What does a Fusobacterium baseplate plug domain ask of a nanobody?

What is the target? It is a cyanophage baseplate Pam3 plug gp18 domain-containing protein from Fusobacterium, and the stretch used here may be only one domain of it.

Target sequence: MKITILKDSIPYSTDITIKDKTYQFEFIFNSYDRRVYINLYDIDGGLIYANEPIMFGIPLWFNKVVDEKANFNHNFPEVYIIPNTIDRTIKKITFDNINEVELIVED

What is the binder? It is a nanobody, a single antibody domain of 121 residues, numbered here straight along the chain. Its three variable loops, CDR1 to CDR3, do most of the touching.

Starting nanobody: DVQLQESGGGSVQAGGSLTLSCTASGLTFNIGEMGWYRQAPGKERELIATIIFLGIPDYKDSVQGRFIITRDNTGDNTKSTVTLQMNRLKPEDTAVYYCNTFDGRTGKETWGQGTRVTVSS

In silico complex, binder last:
């Protein structure tokens, strides 16, 4: 599974279903560092986690999504979500190149 | 600091196979990209294969289908090992092969010392 990011729509929110649970992903642009961030909400609009930066090769919410024994935290999507670039020579993800980024979902 | 230990180079006849290995160790090492570059005499260093955290590989076209990169993140996340299985080797594959890591949070790269691979015709 891959999550596509719509550069021209940022900032925007979209509902994404992962393992039969629906989450709201809000993509925002921070002009200070020129990076794209994600706010994560549950289906009822409750905030799960704010301001996660999209960074190449670093799983989203990695320190929150699994504990020290590799058990998934039930408050987060119970998968790894890894920012990858179509052109792997692009390793600094910014708003300017966010159209080259896909979020790879792995269980 | 991240430390890289490379092994597996040498000489082989065209059509043969070699396996390169690289182990990254350090303070905390459970993120980012690892990969292999090569540099032939008189040429620029070129990226040949990379792999991110969960084993998502990417290959340069000239090695696609002949080279296989795999990654093992074992233990307490302080070590990561990548291997490069090089099959159907050609004289054009002769180069010094360098292991590389990239930390996606800091942008810091770490380079191995290089491993010579020679492919005879």
């Amino acid at each position: 599974m891959k999550i596509t990011i719509l550069k021209d729509s940022i900032p925007y929110s979209t509902d994404i279903t992962i393992k039969d649970k629906t989450y709201q992903f809000e993509f925002i642009f921070n002009s200070y560092d020129r990076r794209v961030y994600i706010n994560l909400y549950d289906i009822d609009g409750g905030l799960i986690y704010a301001n996660e930066p999209i960074m190449f090769g670093i799983p989203l919410w990695f320190n929150k999504v699994v504990d020290e024994k590799a058990n998934f935290n039930h408050n987060f999507p119970e998968v790894y979500i890894i920012p990858n670039t179509i052109d792997r020579t692009i390793k600094k993800i910014t708003f300017d190149n966010i159209n080259e980024v896909e979020l790879i979902v792995e269980d | 600091d991240v430390q890289l230990q490379e092994s597996g180079g040498g000489s082989v006849q065209a059509g043969g196979s070699l396996t390169l290995s690289c182990t990254a160790s350090g303070l905390t090492f459970n993120i980012g990209e690892m990969g292999w570059y090569r540099q032939a005499p008189g040429k620029e260093r070129e990226l040949i294969a990379t792999i991110i955290f969960l084993g998502i590989p990417d290959y340069k076209d000239s090695v696609q289908g002949r080279f296989i990169i795999t990654r093992d993140n074992t233990g307490d996340n302080t070590k990561s090992t990548v291997t490069l299985q090089m099959n159907r080797l050609k004289p054009e594959d002769t180069a010094v092969y360098y292991c590389n890591t990239f930390d996606g949070r800091t942008g810091k790269e770490t380079w191995g010392q290089g491993t010579r691979v020679t492919v005879s015709s």

Where does the nanobody sit? It covers a patch of the target built from strands and loops, with F62 contributed by a helix. Much of the patch is greasy: F56, I58, P59, F62, Y80, I82 and I104. Charge sits among these residues, with R88 and K91 positive and E106 negative. In the starting design, the binder's E33 forms salt bridges with target R88 and K91, T50 hydrogen-bonds to R88, and I52, F53, L54 and F102 cover greasy ground.

How far can the results be trusted? Structures and binding effects alike are computed, not measured, and may be mistaken. Each mutant below carries one edit and is compared with the baseline, the best design so far.

What happens with G to R at position 104, in CDR3? The mutant underperforms in silico, so the starting design remains the baseline. G104 has only faint contact with target M55, F56 and I58, and the model can't place the arginine reliably. A likely reason is that a large, charged side chain suits this mostly greasy spot poorly.

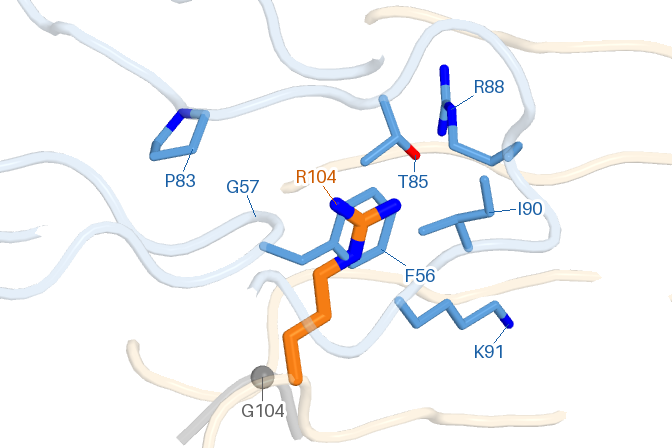
G to R at position 104, laid onto the earlier design's pose, with the old side chain gray, the new one orange and target residues including F56, R88 and K91 blue. Throughout, dashed lines are the polar contacts of just the one model drawn; the discussion ignores those that don't recur across predictions.

What does T to W at position 50, in CDR2, do? Predicted affinity hardly moves, and the baseline stays. T50 hydrogen-bonds to target R88. The tryptophan has no dependable modelled position, so the contacts can't say what replaces that bond.

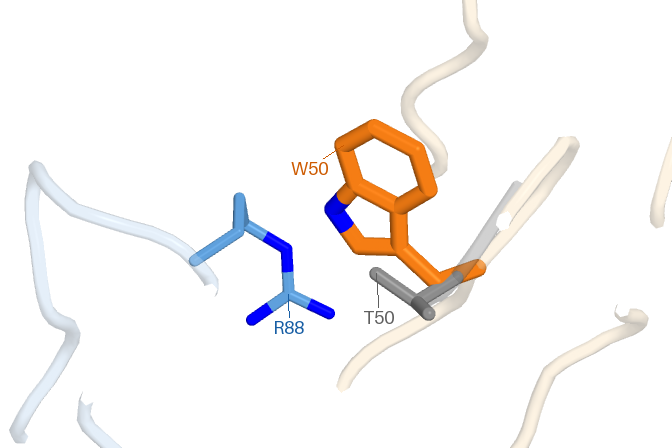
T to W at position 50, shown with target R88.

What about I to F at position 52, also in CDR2? Computed binding is about level with the baseline, which is kept. I52 rests against target F56 and N84. Phenylalanine's placement is uncertain, but it is also large and greasy, which may be why little changes.

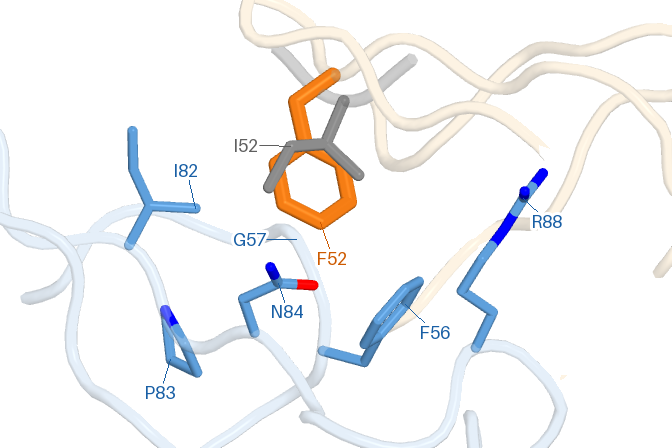
I to F at position 52, shown with target residues including F56, N84 and R88.

How does R to L at position 105, in CDR3, fare? The mutant performs on a par with the baseline, which isn't replaced. R105 touches target M55 and I58, while L105 keeps only I58. The arginine's charge probably adds little here, since neither neighbor is charged.

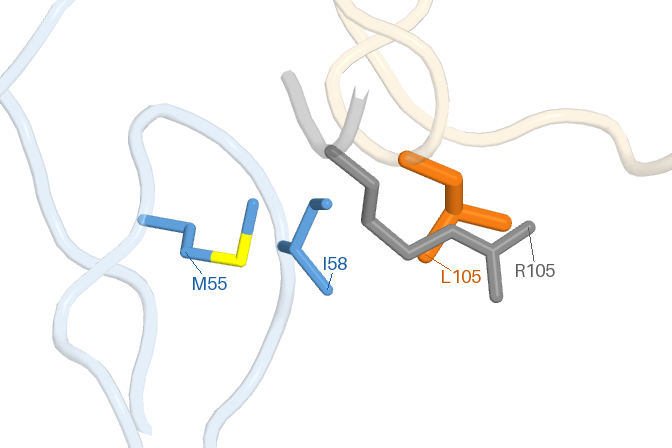
R to L at position 105, shown with target M55 and I58.

Does I to W at position 56, in CDR2, change anything? The modelled interaction stays about as strong, and the baseline holds. The backbone of residue 56 still hydrogen-bonds to target R88, and the side chain still covers I104. W56 adds a hydrogen bond to E106, yet this extra contact brings no clear predicted gain.

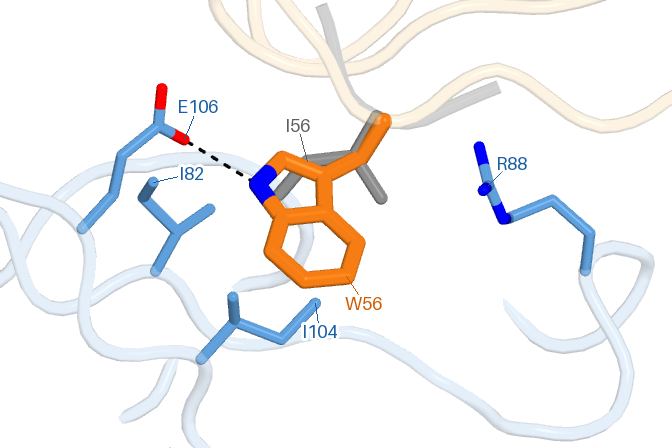
I to W at position 56, shown with target I82, R88, I104 and E106.

What if position 52 goes from I to A? Predicted affinity falls, so isoleucine stays. The new side chain isn't confidently placed against F56 and N84, the target residues I52 covers. Alanine is greasy but small, and probably fills too little of the space.

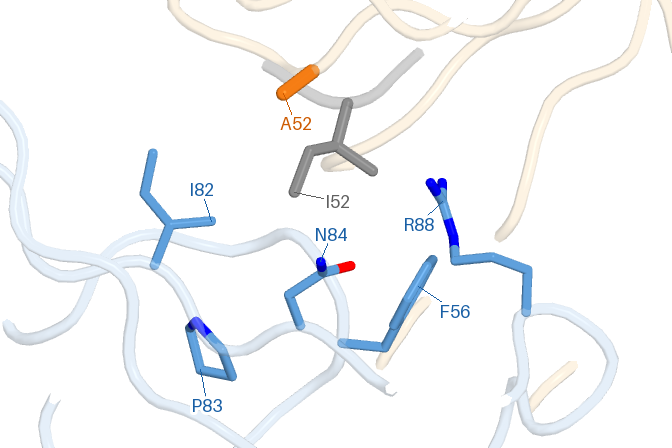
I to A at position 52, shown with target residues including F56, N84 and R88.

And I to Q at the same position 52? Computed binding goes down here too, and the baseline is unchanged. Glutamine is longer than alanine but polar, and its pose is again unreliable. Taken with the phenylalanine and alanine mutants, this suggests that the spot wants a side chain both sizeable and greasy.

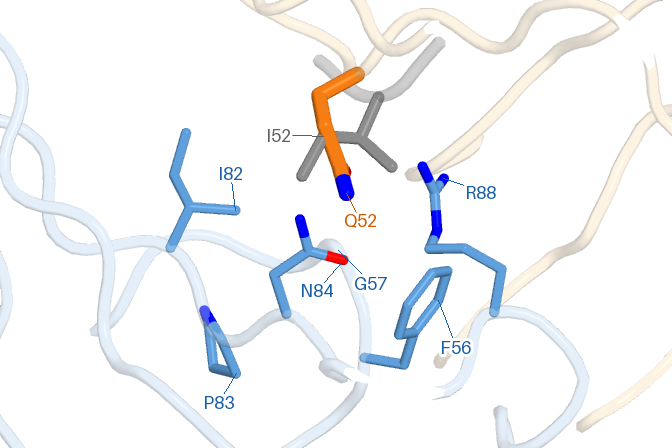
I to Q at position 52, shown with target residues including F56, N84 and R88.

What does T to Q at position 50 do? The mutant ranks below the baseline in silico, and threonine is retained. T50's hydrogen bond to target R88 is no longer confidently seen. Glutamine can also form hydrogen bonds, so polarity alone doesn't seem to be enough at this position.

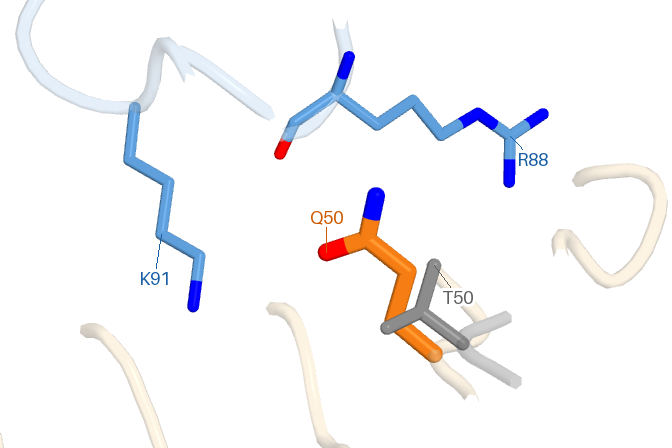
T to Q at position 50, shown with target R88 and K91.

What happens with L to Y at position 54, in CDR2? The modelled interaction gets far stronger, and this mutant becomes the new baseline. The contacts don't readily explain it. L54 covers target I82 and E106, whereas Y54 makes only slight contact with F62. Elsewhere, the binder's L47 now reaches target R88 and T89, and I56 reaches E106, but E33 loses its salt bridge with R88 and F53 loses F62. The benefit may come from this wider resettling rather than from the tyrosine's own contacts.

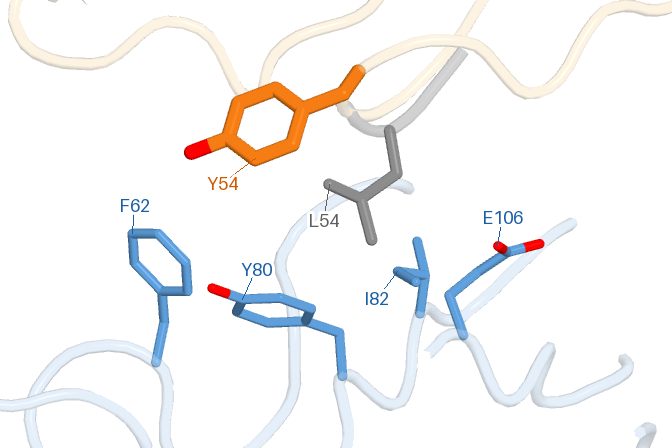
L to Y at position 54, shown with target F62, Y80, I82 and E106.

With Y54 in place, what does G to D at position 55 do? Predicted affinity rises by a large margin, and D55 joins the baseline. This is surprising on charge alone: G55 has no steady contact with the target, while D55 lies near E106, which is also negative. Binder I52 gains contact with target G57, and F53 with E106. Those gains are a possible part of the answer, but the contacts leave the size of the effect unexplained.

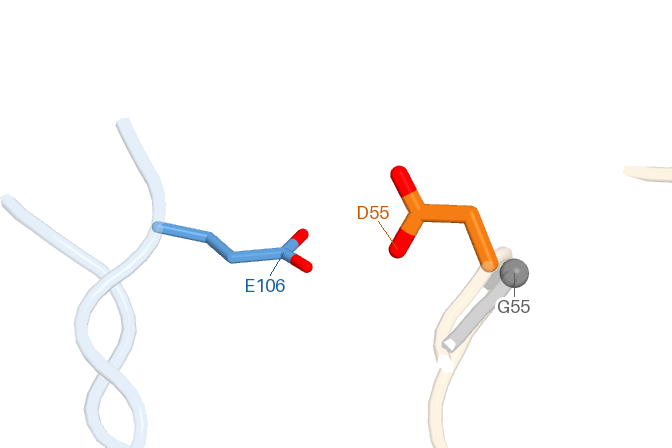
G to D at position 55, shown with target E106.

What about R to V at position 105, now in the improved background? Computed binding stays about the same, and arginine is kept. Both R105 and V105 touch target I58. As with leucine earlier, losing the positive charge costs little, so contact with I58 may be most of what this position offers.

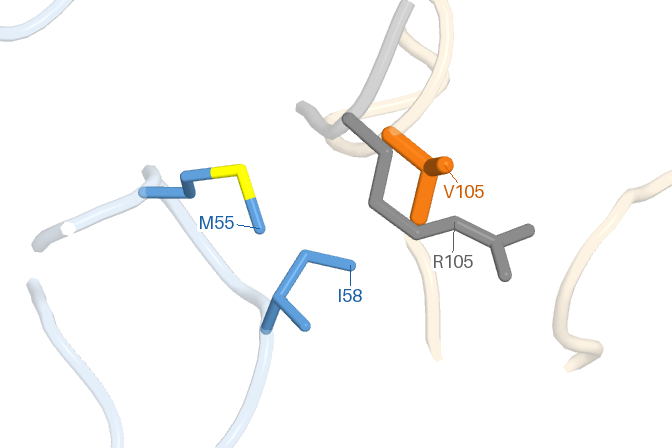
R to V at position 105, shown with target M55 and I58.

How does I to F at position 56 compare? The mutant underperforms the baseline in silico, and I56 remains. The backbone hydrogen bond to target R88 survives, as does contact with I104 and E106, but contact with I82 goes. Nearby, I52 loses G57 and F53 loses E106. Phenylalanine's different shape probably fits less well here, though the larger tryptophan was tolerated in the starting design.

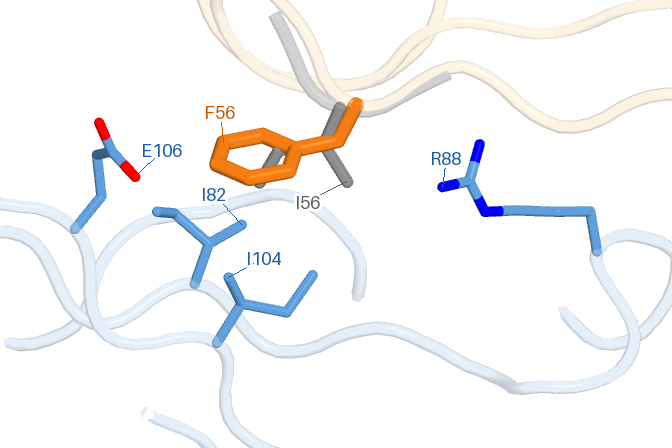
I to F at position 56, shown with target I82, R88, I104 and E106.

What does E to Y at position 33, in CDR1, change? Very little: predicted affinity is roughly equal, and the baseline stands. E33 touches target F56 and has a salt bridge with K91. Y33 gives up that salt bridge but still lies against both residues, and the binder's Y37 gains a hydrogen bond to K91. An aromatic ring on greasy F56 may make up for the lost charge pairing.

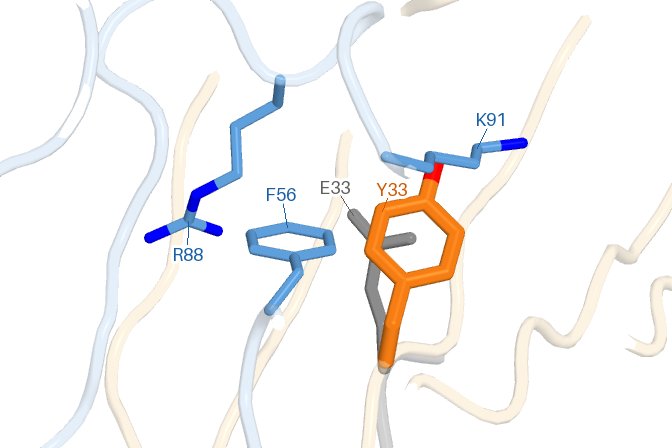
E to Y at position 33, shown with target F56, R88 and K91.

What follows from D to S at position 58, in CDR2? The mutant outperforms the baseline in silico, and S58 is carried forward. Both side chains touch target R88, so the gain is not what charge would suggest, since aspartate is the one that could attract arginine. One visible change is that T50's backbone now hydrogen-bonds to R88, which may help.

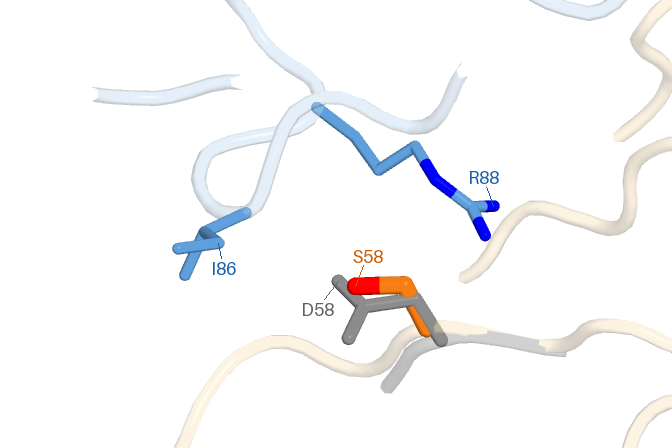
D to S at position 58, shown with target I86 and R88.

What does F to L at position 102, in CDR3, do? The modelled interaction weakens, and phenylalanine stays. L102 still touches target F56 and K91, so the list of contacts at this position is unchanged. The likely loss is the aromatic ring, which suits F56. Elsewhere the changes are mixed: E33 trades its salt bridge with K91 for one with R88, and I31 loses F62.

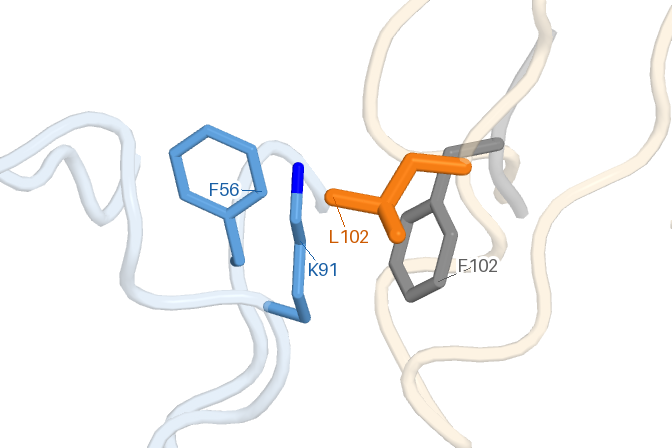
F to L at position 102, shown with target F56 and K91.

What if position 55 goes from D back to G? Computed binding drops sharply, and D55 is kept. The aspartate's closeness to target E106 disappears, and I52 loses its contact with G57. This agrees with the large gain seen when D55 was introduced, and so ties the effect to this position, but it still doesn't explain why a negative charge is favored there.

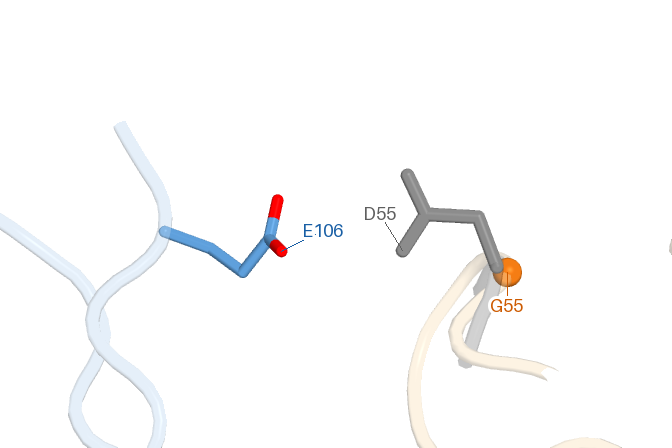
D to G at position 55, shown with target E106.

And T to I at position 50? Predicted affinity falls steeply, and the baseline keeps its threonine. T50 hydrogen-bonds to target R88 through both its backbone and its side chain. Isoleucine is similar in size, but its side chain can't hydrogen-bond, which probably accounts for much of the loss, although its pose is uncertain.

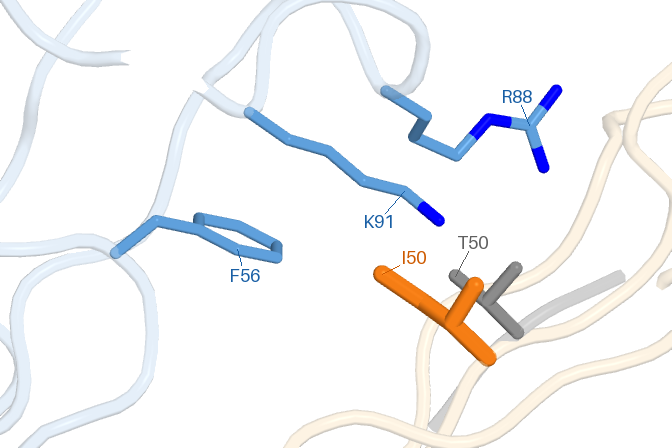
T to I at position 50, shown with target F56, R88 and K91.

Which design comes out best? It is the one carrying L to Y at position 54, G to D at position 55 and D to S at position 58, and it is predicted to bind far better than the starting nanobody.

Final nanobody: DVQLQESGGGSVQAGGSLTLSCTASGLTFNIGEMGWYRQAPGKERELIATIIFYDIPSYKDSVQGRFIITRDNTGDNTKSTVTLQMNRLKPEDTAVYYCNTFDGRTGKETWGQGTRVTVSS

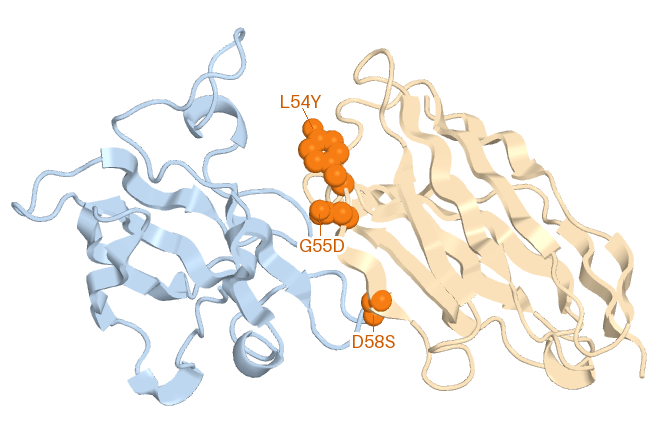
The whole final complex, with the target pale blue, the binder pale orange and the side chains that differ from the start as orange spheres.

What, then, does this target want from a binder? The predictions favor a CDR2 that does most of the work. Position 52 wants a sizeable greasy side chain against target F56 and N84; small alanine and polar glutamine both lose ground. Position 56 does well with isoleucine beside I82 and I104, and tryptophan was about equal in the starting design, but phenylalanine ranks lower. At position 50, threonine bonding to R88 is the safe choice: glutamine and especially isoleucine do worse, though tryptophan ranked level in the starting design.

What of the edited positions? Tyrosine at 54, aspartate at 55 and serine at 58 are each favored in the background where they were tried. Aspartate at 55 has the firmest support, because removing it undoes much of the predicted benefit, yet none of the three is well explained by its own contacts.

And the other loops? Phenylalanine at 102 is preferred over leucine against F56 and K91. Position 33 accepts either glutamate or tyrosine, and position 105 accepts arginine, leucine or valine near I58, so these are freer places to vary. What the predictions advise against is arginine at 104, a small or polar residue at 52, and a greasy isoleucine at 50 in place of the threonine that meets R88.